# Substitutions in a minibinder against an archaeal NadR/Ttd14 AAA domain-containing protein

Target sequence: MHKIPFIGAHGIRKTTYCHEIIFNLKKRGINADYLGEVARDSPFPVNEETTEHSQRWILHTQISRELEFESRNPDVLVCDRGVLDNYAYYVRAFGRNPVLDALVREHSRTYSAIFKIPVTNLDIEDDGFRSTSKSFQKEIDDIVDSLLSEFRIKYISFRNIESTLRHITSEVLGR

Starting binder sequence: MKNGYKNLSGEALMRFLSKVLKVVDDPGDYLEIMDEQLKYFDKNDPDVKEFKKSYERLKKEYLEEKKNQ

All structures and binding outcomes described here were computed, and none was measured in an assay.

## Candidate 1: S18E

S18E, in the binder's first helix, was predicted to strengthen binding. Ser18 had rested against target Tyr34, and glutamate kept that contact while also reaching target Gly36. The longer side chain probably covered this surface better. This candidate became the parent, the design on which further substitutions were made.

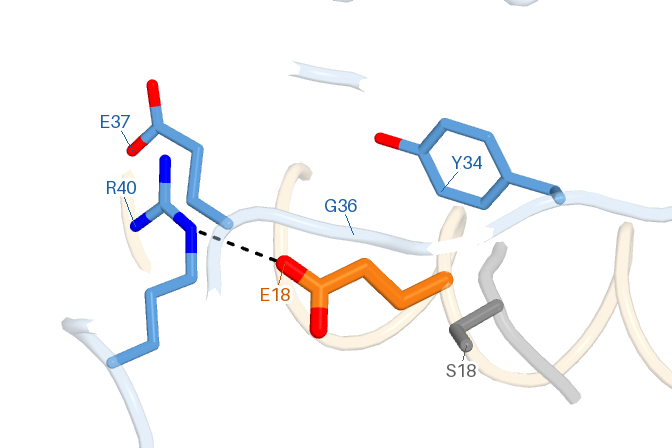
S18E beside target Tyr34, Gly36, Glu37 and Arg40, with the old side chain gray, the new one orange and target residues blue. Only one of the repeated predictions is pictured each time, with dashes for its possible hydrogen bonds; the discussion ignores those that don't recur across predictions.

## Candidate 2: R15K and E65A

Together, R15K and E65A reduced predicted binding. In helix 1, Arg15 had hydrogen-bonded to the backbone of target Arg40, whereas the shorter lysine only grazed that region. In helix 3, alanine could not replace the salt bridge from Glu65 to target Lys27. Either loss could have been responsible, and the parent was kept.

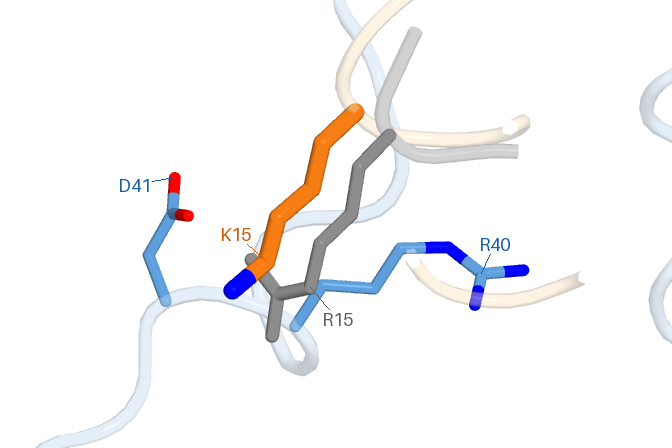
R15K near target Arg40 and Asp41.

## Candidate 3: E18R

E18R caused a large predicted loss. Arginine left target Tyr34 and Gly36, hydrogen-bonded to target Thr15 and lay against target Arg40. The binder shifted, losing the hydrogen bonds from its Arg15 and Val24 to the target. Repulsion between binder Arg18 and target Arg40 was a plausible cause. Glu18 stayed.

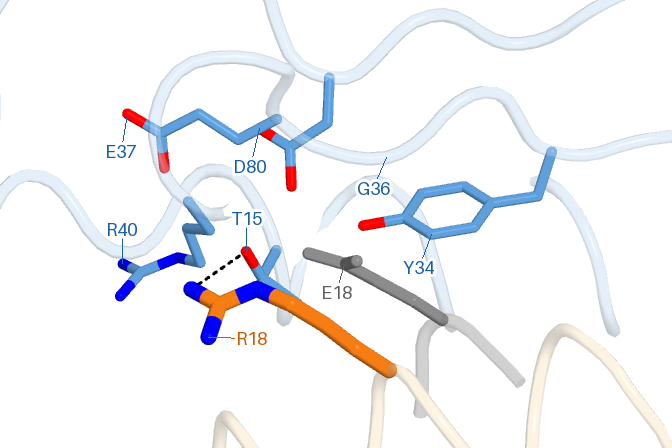
E18R among target Thr15, Tyr34, Gly36 and Arg40.

## Candidate 4: M14K, L21M and Y30W

With M14K, L21M and Y30W, predicted binding was greatly improved. In helix 1, Lys14 preserved methionine's packing against target Ile12 and Arg40 and added a salt bridge to target Glu37, though its charge sat near that of Arg40. Met21, like leucine, touched target His19, Ile22 and Tyr34, and its backbone now hydrogen-bonded to target Lys26.

In helix 2, Trp30 retained tyrosine's hydrogen bond to target His19 and its contact with Phe23, while spreading onto target Ile22 and Lys26. Tryptophan offers a broader ring system that can still donate a hydrogen bond, which may have suited this patch. The gain could not be assigned to any one substitution, and all three entered the parent.

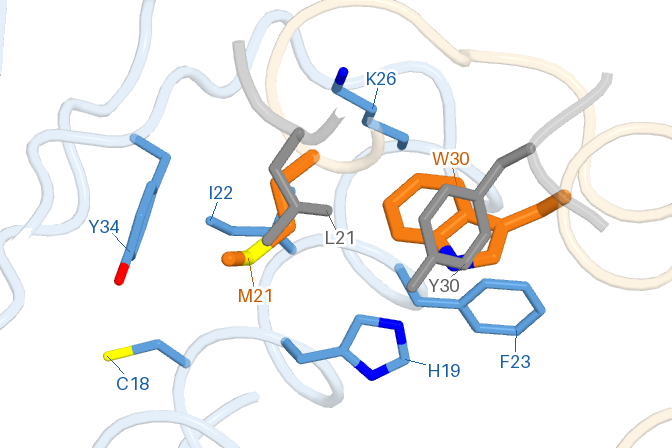
L21M and Y30W with target His19, Ile22, Phe23, Lys26 and Tyr34.

## Candidate 5: M21L and L58V

The pair M21L and L58V was predicted to be very harmful. In the parent, Met21 lay against target His19, Ile22 and Tyr34, and Leu58 in helix 3 against target Phe23. The candidate could not be placed reliably on the target, so no new contacts were available to explain the result. Both substitutions were dropped.

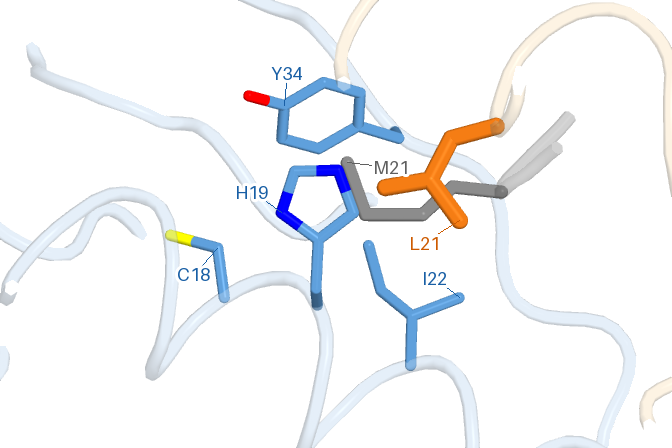
M21L with target Cys18, His19, Ile22 and Tyr34.

## Candidate 6: K22N and E50Y

K22N with E50Y gave a predicted gain. In helix 1, Asn22 stayed against target Tyr34, as lysine had, and added a hydrogen bond to its backbone. In helix 3, Tyr50 gave up glutamate's salt bridge to target Arg13 but extended the packing from target Ile12 and Arg13 to Thr16. The new hydrogen bond, the broad ring or both may have helped, and the pair was carried forward.

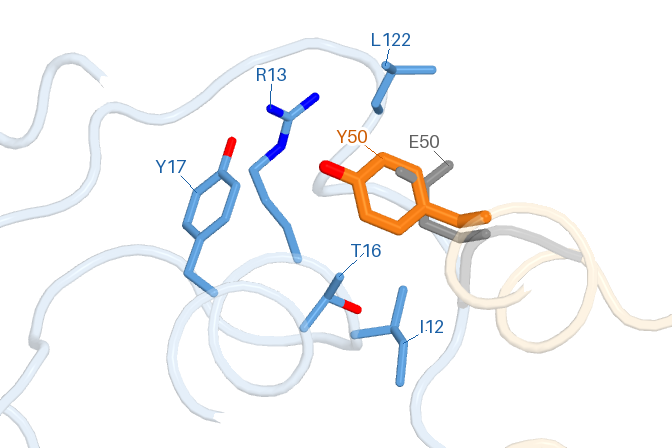
E50Y near target Ile12, Arg13 and Thr16.

## Candidate 7: M21Y and D47Y

Predicted binding fell sharply with M21Y and D47Y. Tyr21 kept methionine's neighbors and hydrogen-bonded to target His19, while binder Trp30 lost its own bond to that histidine and its contact with target Ile22. The two bulky rings may have competed for space. In helix 3, Tyr47 touched target Thr15 as well as Ile12, but binder Lys14 lost contact with Ile12. The parent remained in place.

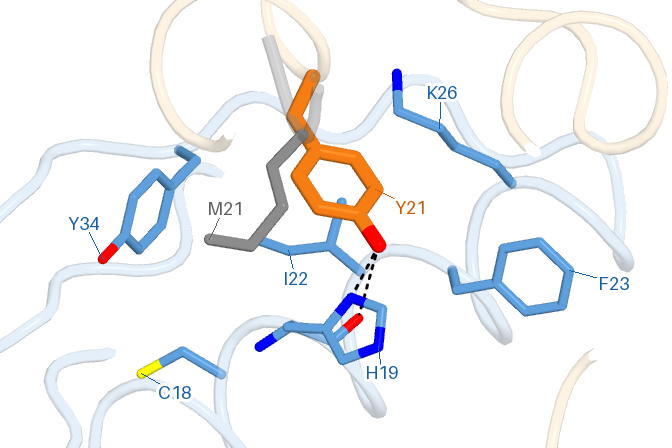
M21Y among target His19, Ile22, Lys26 and Tyr34.

## Candidate 8: R15Y, E18S and N22K

R15Y, E18S and N22K were together predicted to weaken binding. Tyr15 made neither arginine's hydrogen bond to the target Arg40 backbone nor its salt bridge to target Asp41. Ser18 and Lys22, both starting residues, still met target Tyr34, but the hydrogen bond to its backbone was gone. Losing these polar links from helix 1 probably contributed, and none of the three was adopted.

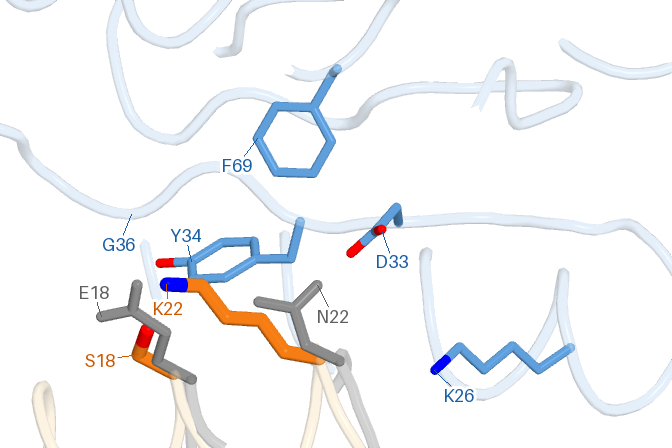
N22K and E18S near target Asp33, Tyr34, Gly36 and Phe69.

## Candidate 9: E18I and V23Y

E18I and V23Y left predicted binding essentially unchanged. Isoleucine leaned on target Tyr34 as glutamate had, suggesting that binder position 18 depended more on packing than on negative charge. At the end of helix 1, Val23 had only brushed target Lys26, and tyrosine found no lasting partner. The parent was retained.

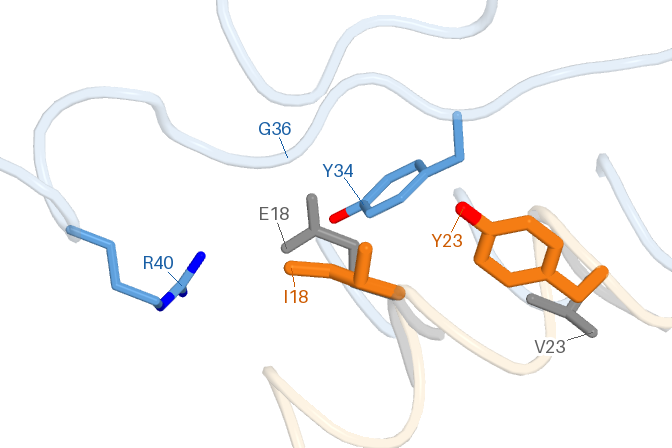
E18I and V23Y with target Tyr34, Gly36 and Arg40.

## Candidate 10: R15K and W30Y

Combining R15K with W30Y produced a predicted loss. Lys15 touched target Arg40 but lacked arginine's backbone hydrogen bond and its bridge to target Asp41, so positive charge alone did not reproduce those contacts. Tyr30 still bonded to target His19 but no longer covered target Ile22 and Lys26. Both seemingly conservative substitutions removed interactions, and neither was kept.

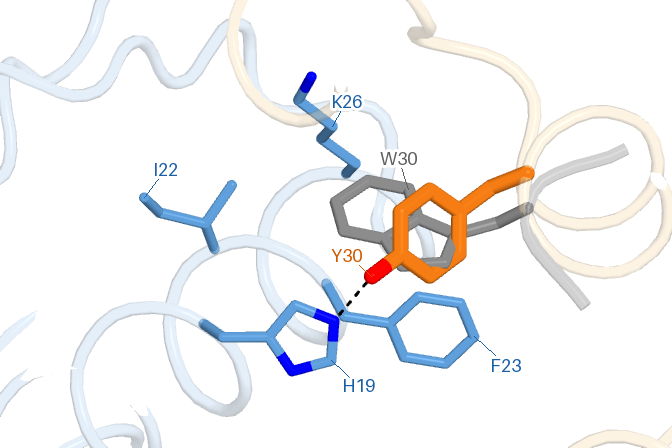
W30Y beside target His19, Ile22, Phe23 and Lys26.

## Candidate 11: L58N and Y62V

L58N and Y62V, both in helix 3, were predicted to weaken binding greatly. Asn58 still reached target Phe23 but lost leucine's contact with target Glu20. Val62 scarcely reached target Phe23 and Lys27, where tyrosine had packed, and binder Trp30 also lost some packing. Smaller or more polar side chains probably left the Phe23 ring poorly covered. The candidate was set aside.

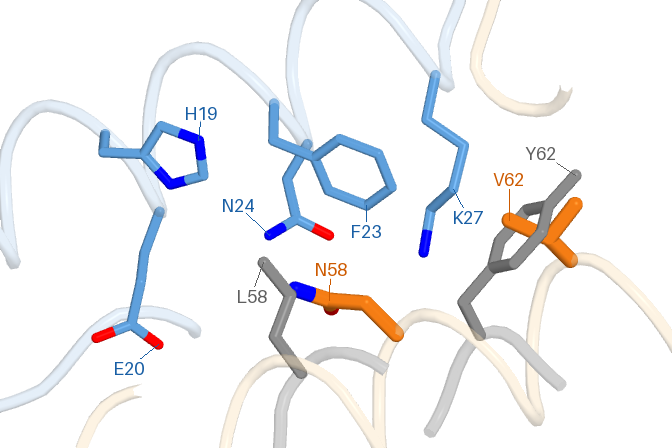
L58N and Y62V near target Glu20, Phe23 and Lys27.

## Candidate 12: F51W, S54V and E65S

The helix 3 substitutions F51W, S54V and E65S brought a large predicted loss. Trp51 added target Thr15 to phenylalanine's contacts with Thr16 and His19, and Val54 settled on target Thr16, which serine had hardly touched. However, Ser65 lost the salt bridge to target Lys27, binder Lys14 lost packing, and binder Trp30 lost its hydrogen bond. The extra bulk may have disturbed neighboring contacts, though no substitution was tested alone. The parent stood.

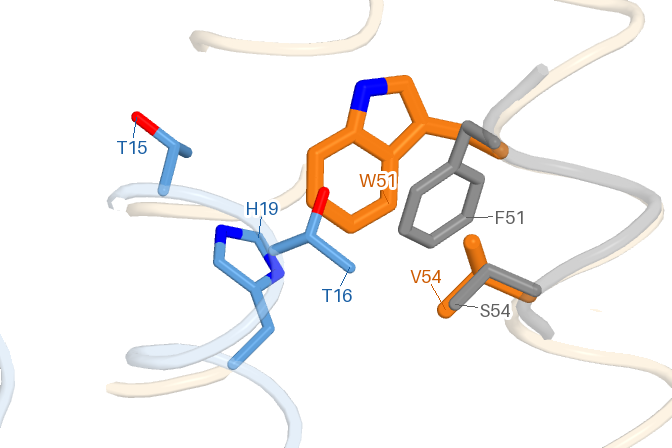
F51W and S54V with target Thr15, Thr16 and His19, the old binder overlaid on the new pose.

## Candidate 13: E11Q and L31I

E11Q and L31I were predicted to be harmless. In helix 1, neutral Gln11 lost the salt bridge to target Arg40, but binder Glu18 formed one instead, perhaps compensating. In helix 2, Ile31 met target Phe23 as leucine had. With no clear gain, the parent was kept.

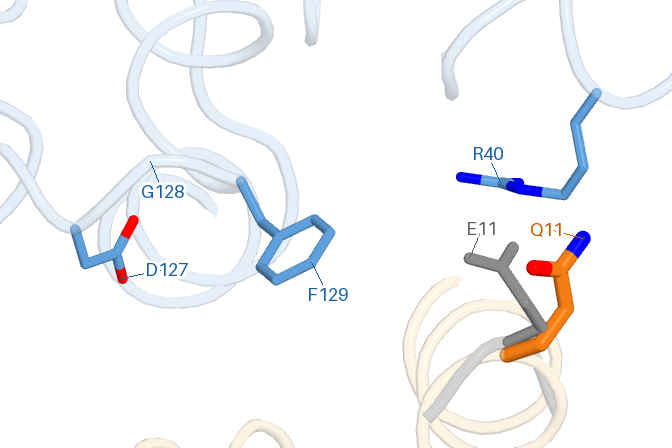
E11Q near target Arg40, Asp127, Gly128 and Phe129.

## Candidate 14: M21L

On its own, M21L strongly reduced predicted binding. Leucine touched the same target residues, His19, Ile22 and Tyr34, and kept the backbone hydrogen bond to target Lys26, so the contacts did not explain the loss. Flexible, unbranched methionine may simply have fitted better. The result also suggested that M21L could have been enough to account for candidate 5. Met21 stayed.

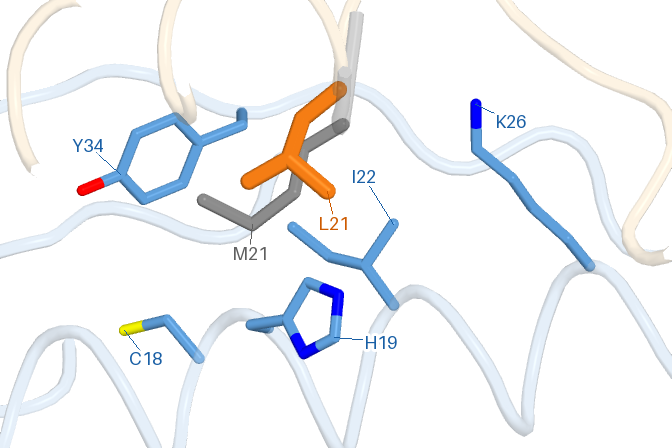
M21L among target His19, Ile22, Lys26 and Tyr34.

## Candidate 15: V20I and L58S

V20I with L58S was predicted to be very harmful. In helix 1, Val20 had been marginal to the interface, and isoleucine made no consistent contact. Ser58 remained against target Phe23 but lost target Glu20, and the backbone of binder Val24 lost its hydrogen bond to target Lys26. Removing leucine's nonpolar bulk seemed the likelier cause, although it was not isolated. Neither substitution was adopted.

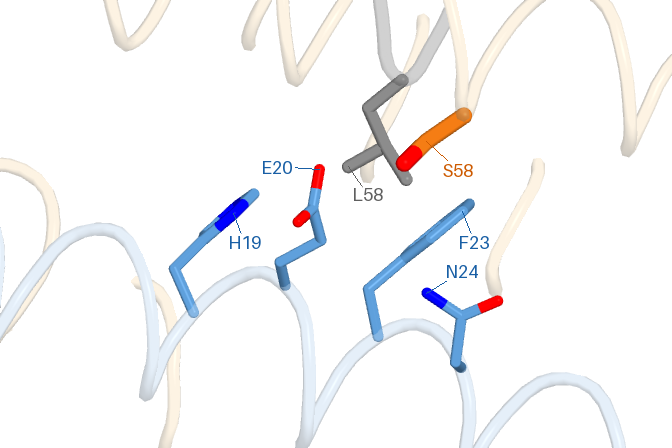
L58S near target His19, Glu20, Phe23 and Asn24.

## The resulting design

Candidate 6 was the best overall, carrying M14K, S18E, L21M, K22N, Y30W and E50Y. Its interface was modelled with confidence, and its predicted binding was greatly improved over the start.

Final binder sequence: MKNGYKNLSGEALKRFLEKVMNVVDDPGDWLEIMDEQLKYFDKNDPDVKYFKKSYERLKKEYLEEKKNQ

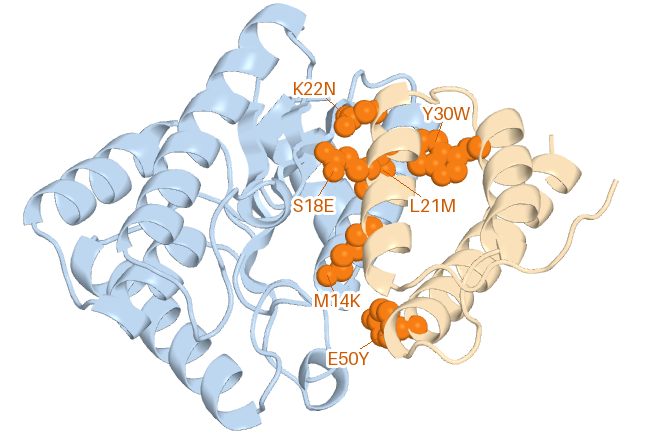
The final complex, with the target pale blue, the binder pale orange and side chains that differ from the start as orange spheres.

## What the predictions favored against this target

The predictions favored large, mostly nonpolar side chains around target His19, Ile22, Phe23 and Tyr34. The clearest preference was for methionine at binder position 21. Binder Trp30, Leu58 and Tyr62 also appeared important, although they were only changed alongside other residues. Nearby, binder Tyr50 and Phe51 laid aromatic rings against target Thr16.

Around this core, the favored design made specific polar links: binder Arg15 to target Asp41 and the Arg40 backbone, binder Asn22 to the target Tyr34 backbone, and binder Glu65 to target Lys27. Binder position 18 did better with glutamate than serine and tolerated isoleucine, while positions 11, 23 and 31 accepted the substitutions tried.

The predictions argued most directly against arginine at binder position 18, close to target Arg40, and leucine at 21. In combined substitutions, they also disfavored replacing binder Arg15 or Glu65, shrinking positions 30, 58 or 62, and adding aromatic bulk at 21, 47 or 51.